Mutational analysis of a minibinder designed against a Bifidobacterium phosphatase domain

The target was a phosphotyrosine protein phosphatase I domain-containing protein from Bifidobacterium, and the sequence used may represent a single domain. The site was a largely helical surface formed by two separate stretches of the chain.

Target sequence: MRIMFVCHGNVCRSALSEYLLRDALPNVTVTSSGLLYFEGHPMERHYVRELASHHIDGTPHRSRHITDAMVDGNNAILVFTDAQLSELLQEYPMAARKTYLIDDFANLAHACLSDGDFAQAATIGERFEIMQMNEPFKRPTLPRAKEIEDPYGGTDALYTEVAQAIEANIRTIADALTK

Starting sequence of the 68-residue, three-helix binder: MSEEELERIVEEFARWFAEIYPSEESLRKAEELARVFAKSDAPKDQIFAEALRRFLERARRELERGRR

The two are predicted to dock like this:
Amino acid sequence: MRIMFVCHGNVCRSALSEYLLRDALPNVTVTSSGLLYFEGHPMERHYVRELASHHIDGTPHRSRHITDAMVDGNNAILVFTDAQLSELLQEYPMAARKTYLIDDFANLAHACLSDGDFAQAATIGERFEIMQMNEPFKRPTLPRAKEIEDPYGGTDALYTEVAQAIEANIRTIADALTK
Amino acid sequence: MSEEELERIVEEFARWFAEIYPSEESLRKAEELARVFAKSDAPKDQIFAEALRRFLERARRELERGRR
Repeated sequence: MRIMFVCHGNVCRSALSEYLLRDALPNVTVTSSGLLYFEGHPMERHYVRELASHHIDGTPHRSRHITDAMVDGNNAILVFTDAQLSELLQEYPMAARKTYLIDDFANLAHACLSDGDFAQAATIGERFEIMQMNEPFKRPTLPRAKEIEDPYGGTDALYTEVAQAIEANIRTIADALTK
Repeated sequence: MSEEELERIVEEFARWFAEIYPSEESLRKAEELARVFAKSDAPKDQIFAEALRRFLERARRELERGRR
């Protein structure tokens, strides 16, 4: 099972999400990339510190631009805003069925767990397949997805709010895919 | 997003809905779902509504041809 997070620069939201989910789900291949040509840059320092408080080392991260191979090679692609969803699908419309807002993905996974839909699933990959099949049937009753804005250049409070929203989504996803 | 880009995304979902609603019995559920999505202001729900509508038009034409 392969999951890729995508934001714009690949130094804040998607970088943080990669390290948090990889730590929570060691049997899942987790990566990240960005929609901008902004390669080789380290994770933003607020989020290096955030990960360090969880005993996770974010210093190896280097930003990458999204490629055809990355899109094709991942089972799920998670983005943070409707604008990012639109930008990604503009270039890669064939990815439409596997691209989600992170908050939609978390809400869908939680609903499937709560409804007992994972009872016969043996693997995380099987749980994801159930999520994909059930998305249209669950969406009418799911909470409205919350977008996660770009913290770059913002206040320390904004960086913290964005990190907290991501951490909540990651915890929900990890719990739903393992419980 | 341009109208052309949106059309490609809608078509991907319409093809997917044809895979998950393989029977005549399921078309009524798909119709109800399309109406629910059309009331939502979430962008993905609007895409699902249009994709379901497109799928349903195609499925109805196939059923009419099959009944002749």

All structures and changes in binding described here were computed, and none was measured experimentally.

In the starting model, binder helix 1 ran past target L89, Q90, P93, M94, A96 and R97 and on to M133 and P136. Binder helix 2 lay over target P136, F137 and P140, while the following loop and the start of helix 3 met the charged target residues D82, E135, R139 and R144. Each variant was made from, and compared with, the best design so far. All mutations were in the binder.

The first variant combined I9->V, W16->F and E50->K. I9 had rested against target L89 and W16 against target R97, Q132 and P136, whereas E50 had no persistent contact. Predicted binding was stronger, and all three mutations were carried forward. V9 reached target P93 as well as L89, F16 exchanged target Q132 for M133, and K50 stayed off the interface. The smaller hydrophobic side chains may have seated helix 1 better, although the gain could not be assigned to any one mutation.

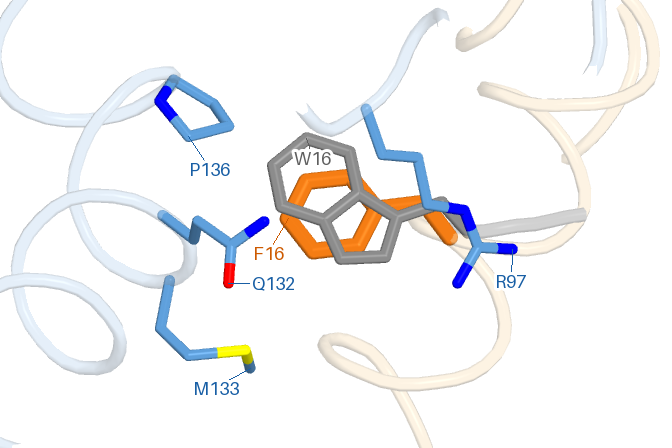
Binder W16->F, with the old side chain in gray, the new one in orange and target R97, Q132, M133 and P136 in blue. The close-ups each come from a single predicted structure, whose polar contacts are dashed; the discussion ignores those that don't recur across predictions.

F16->L, F37->V and D45->G were then made together. F16 had touched target R97, M133 and P136, F37 had covered target P136, R139 and P140, and D45 had formed a salt bridge with target R139. Predicted affinity was much lower. The binder could not be placed reliably, so its new contacts were unknown. Shrinking two aromatic residues around target P136 while removing a charge pair plausibly took away too much of the interface.

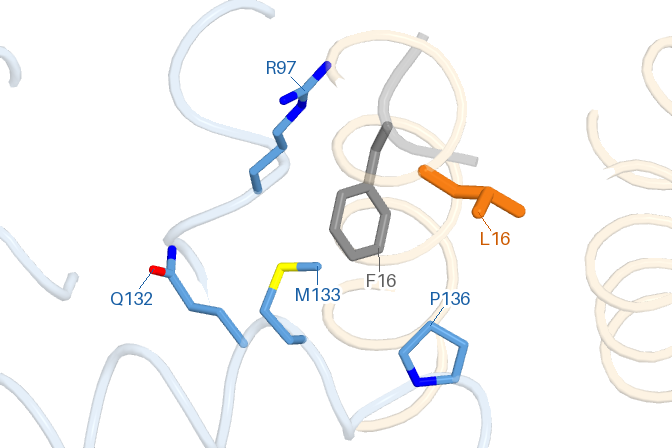
Binder F16->L, superimposed on the earlier design's pose, beside target R97, Q132, M133 and P136.

Another variant paired F16->M with F37->R, replacing the same two rings that met target P136. This was predicted to diminish binding sharply, and no dependable model of the complex emerged. Methionine lacks a flat aromatic face, and arginine at position 37 would bring positive charge near target R139, so either mutation could have contributed.

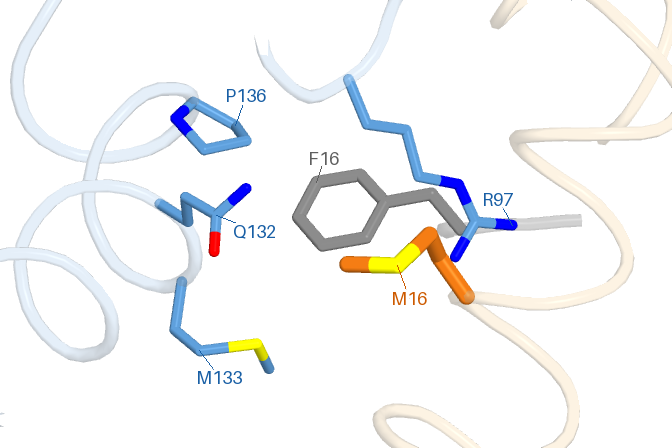
Binder F16->M, overlaid on the earlier design's pose, with target R97, Q132, M133 and P136.

K44->P was tested alone. K44, near the start of helix 3, had hydrogen bonded to the backbone of target T99, formed a salt bridge with target E135 and leaned on target R139. Predicted binding was far weaker, and the binder's position became uncertain. Proline can supply neither the charge nor the hydrogen bond, and it may also have altered the local backbone.

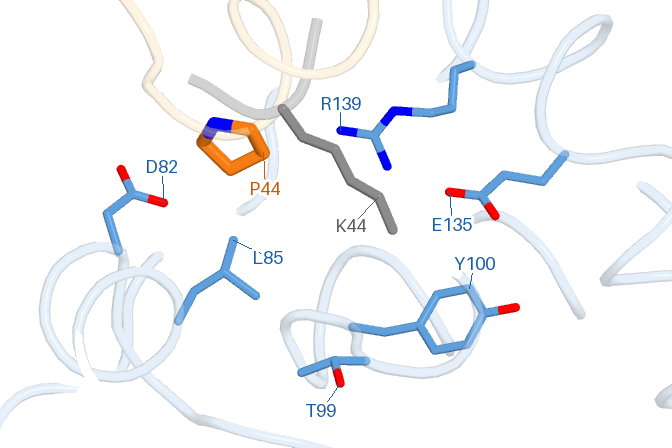
Binder K44->P near target D82, T99, Y100, E135 and R139.

The same lysine was changed by K44->A, together with I20->Q, whose original isoleucine lay against target M133 and F137. Predicted binding was greatly reduced, with no trustworthy arrangement of the two chains. Since alanine suits a helix, the result was consistent with a need for the lysine side chain itself. However, placing polar glutamine on a hydrophobic patch could also have accounted for it.

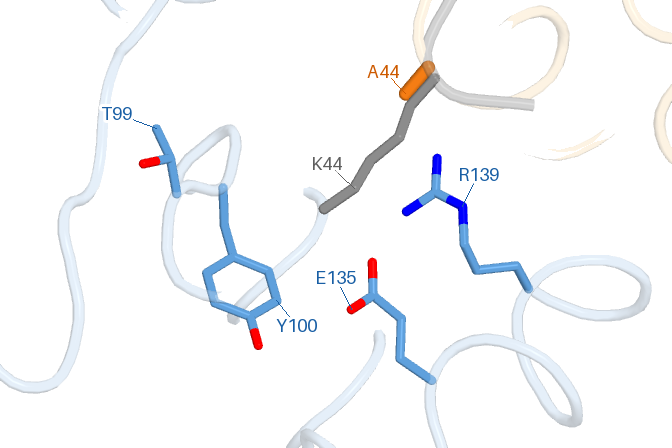
Binder K44->A with target T99, Y100, E135 and R139.

The next variant carried F16->Y, D41->M and A42->L. F16 had sat among target R97, M133 and P136, while in the loop D41 had paired with the charge of target R144 and A42 had rested on that arginine. Predicted affinity was far lower, and contacts could not be assigned. Loss of the salt bridge, added bulk in the loop and a poorly accommodated tyrosine hydroxyl were all possible causes.

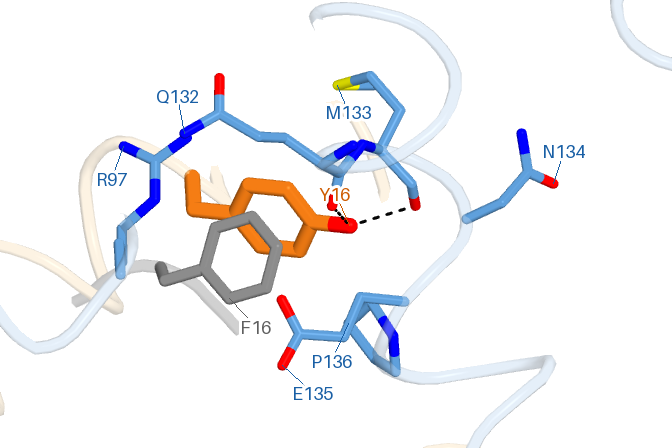
Binder F16->Y with target R97 and the target segment from Q132 to P136.

F16->V and K44->R altered both the ring at target R97, M133 and P136 and the lysine at target T99, E135 and R139. Predicted binding was weaker. V16 touched only target F137. R44 kept the salt bridge to target E135 and hydrogen bonded to target Y100 and the backbone of target A96, R97 and T99, but it lay near the positive charges of target R97 and R139. Binder E19 lost its salt bridge to target R97, and binder M1 and L33 also lost contacts. Poorer packing and charge repulsion may have outweighed the added hydrogen bonds.

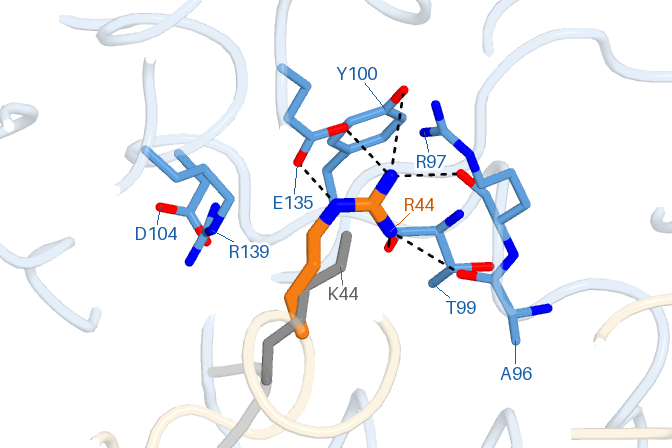
Binder K44->R among target A96, R97, T99, Y100, E135 and R139.

E12->D and F13->R changed adjacent residues of helix 1. E12 had contacted target M94 and A96 and made a backbone hydrogen bond with target R97, and F13 had lain against target A96 and R97. The pair was predicted to diminish binding severely, leaving the complex poorly defined. A likely explanation was the replacement of a ring by a positive charge beside target R97, although the shorter, less helix-favoring aspartate may have contributed.

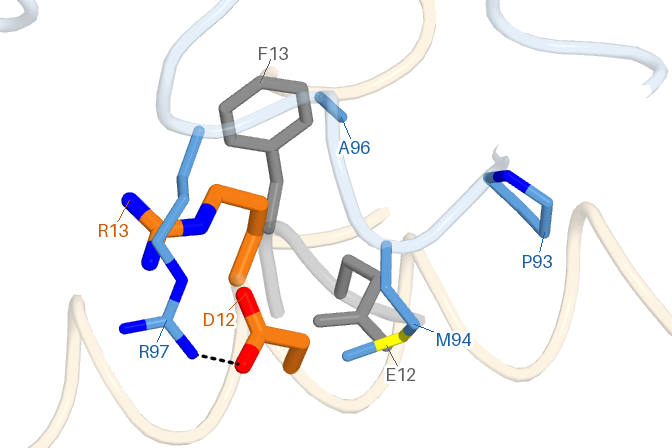
Binder E12->D and F13->R opposite target P93, M94, A96 and R97.

R15->Q was combined with F17->L. R15 had only grazed target R97, whereas F17 had pressed against target P136. Predicted affinity was lower. Q15 made no lasting contact, and L17 scarcely reached target P136. Binder F16 moved from target P136 to Q132, and binder K29 met target F137 as binder I20 left it. Thinner coverage of the proline was a plausible cause. The first variant remained the best design so far.

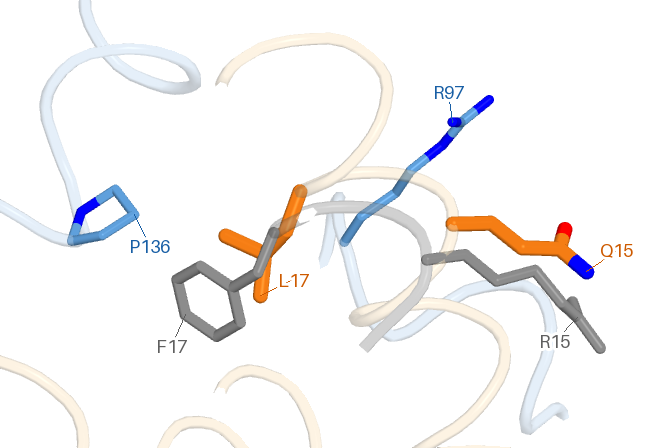
Binder F17->L and R15->Q with target R97 and P136.

E5->T and L56->V followed. E5 had rested on target Q90, and L56 had no regular contact with the target. Predicted binding was improved, and both mutations were kept. T5 hydrogen bonded to target Q90, backbone hydrogen bonds appeared from binder M1 to target S86 and from binder S2 to target Q90, and binder V9 reached target A96. The short polar threonine may have let the N terminus settle against the target, though an indirect effect of V56 could not be excluded.

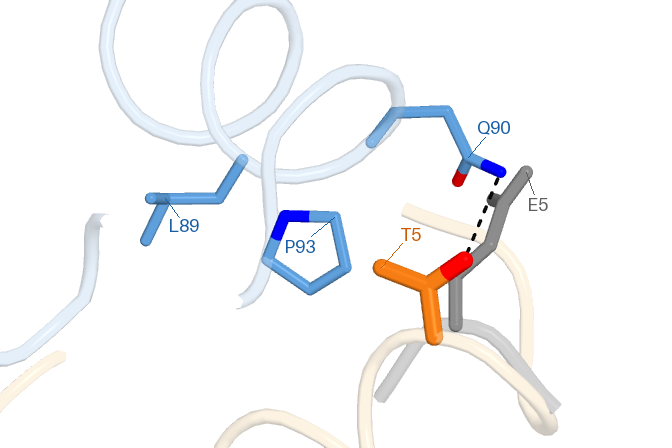
Binder E5->T beside target L89, Q90 and P93.

E12->A, E19->Y and K44->R were introduced into this new background. Here E12 had touched target A96, E19 had formed a salt bridge with target R97, and K44 had paired with target E135 while lying against target R139. Predicted binding was much weaker, and no reliable binding geometry was obtained. Losing the charge partner of target R97 may have mattered. Both variants containing R44 fared worse, but neither isolated it.

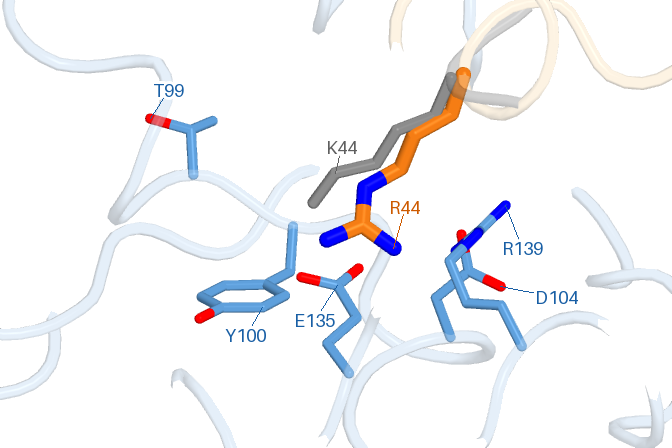
Binder K44->R, superimposed on the earlier design's pose, with target T99, Y100, D104, E135 and R139.

A further variant contained E12->I, Y21->G and D45->E, at residues that had contacted target A96, F137 and R139, respectively. Predicted binding was strongly reduced. The binder shifted on the target, gaining some contacts along helix 1 but losing those of M1 with target S86 and Q90. I12 only brushed target R97 and M133, G21 had no stable contact, and E45 retained the salt bridge to target R139. Replacing the ring at position 21 with flexible glycine may have removed an anchor, although the other mutations could also have driven the shift.

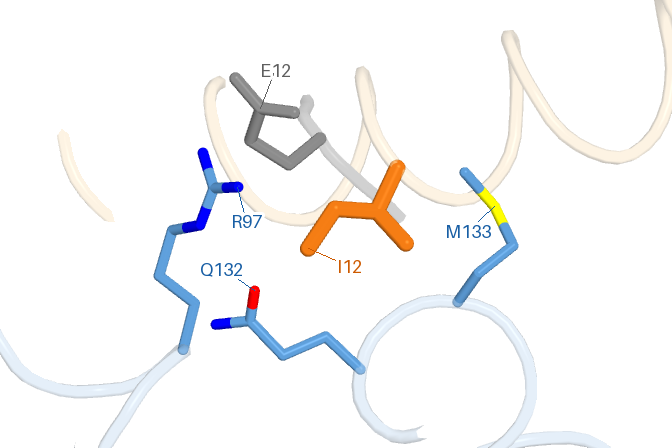
Binder E12->I, with the old binder overlaid on the new pose, near target R97, Q132 and M133.

T5->E and F16->W restored two starting residues and were accompanied by P43->I. T5 had hydrogen bonded to target Q90, F16 had touched target R97, M133 and P136, and P43 had rested on target D82. The combination gave lower predicted affinity. I43 added a backbone hydrogen bond with target D82, and W16 exchanged target M133 for Q132. The hydrogen bonds from binder positions 5 and 2 to target Q90 disappeared, as did the contacts of binder V9 with target A96 and binder A42 with target R144. This fitted a benefit from T5, F16 or both, without separating them from the effect of I43.

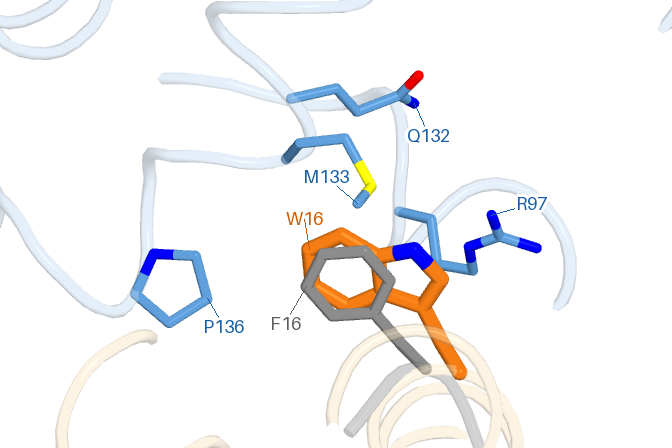
Binder F16->W with target R97, Q132, M133 and P136.

Y21->F removed only the hydroxyl from a loop residue that lay against target F137. It was predicted to boost binding and was retained. F21 kept that contact, binder I20 gained target P136, binder K29 gained target F137, and binder F16 moved from target P136 to Q132. The last two changes had also appeared with R15->Q and F17->L, so they were unlikely to explain the gain alone. A less polar ring probably suited target F137 better.

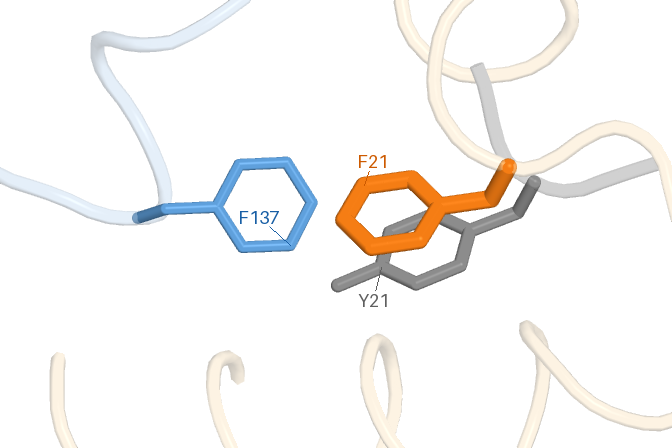
Binder Y21->F beside target F137.

E12->F replaced a glutamate that, in the best design so far, touched target M94. Predicted binding was essentially unchanged, and the mutation was not kept. F12 contacted both target P93 and M94, and the contacts did not explain why this brought no benefit.

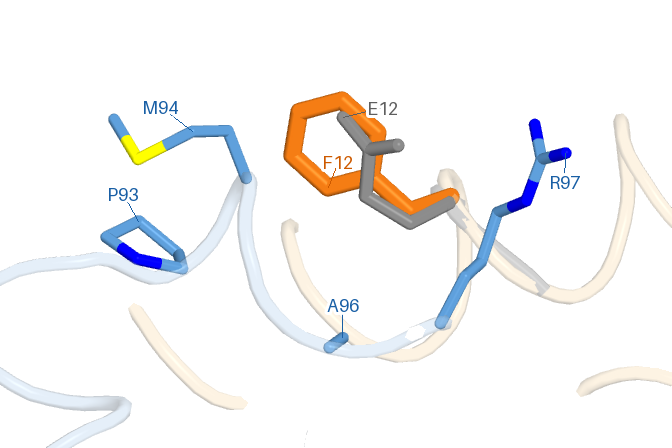
Binder E12->F with target P93, M94, A96 and R97.

The best design overall carried E5->T, I9->V, W16->F, Y21->F, E50->K and L56->V. Its predicted binding was far stronger than that of the starting design, and its interface was modelled with confidence.

Final sequence: MSEETLERVVEEFARFFAEIFPSEESLRKAEELARVFAKSDAPKDQIFAKALRRFVERARRELERGRR

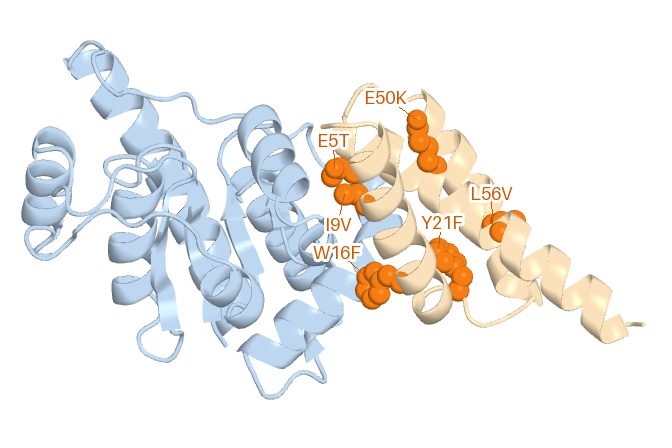
The final complex, with the target in pale blue, the binder in pale orange and side chains that differ from the start as orange spheres.

Taken together, the predictions favored a hydrophobic, largely aromatic binder face. Binder F13 and F16 lay against target R97, and binder F16, F17, I20, F21, F37 and F48 covered the patch formed by target M133, P136, F137 and P140. Phenylalanine over tyrosine at position 21 was the only gain traced to a single mutation. Near the N terminus, the favored designs had a short hydrogen-bonding residue at position 5 for target Q90 and a compact hydrophobic one at position 9, while position 12 accepted glutamate or phenylalanine.

Around this face, the predictions favored complementary charges: acidic residues at binder positions 19, 41 and 45 for target R97, R144 and R139, respectively, and lysine at position 44 for target E135. They argued directly against proline at position 44. On the weaker evidence of combined mutations, they also argued against replacing the interface rings with smaller side chains, making position 20 polar, breaking the salt bridges, and placing arginine at positions 13, 37 or 44 beside the target's own arginines.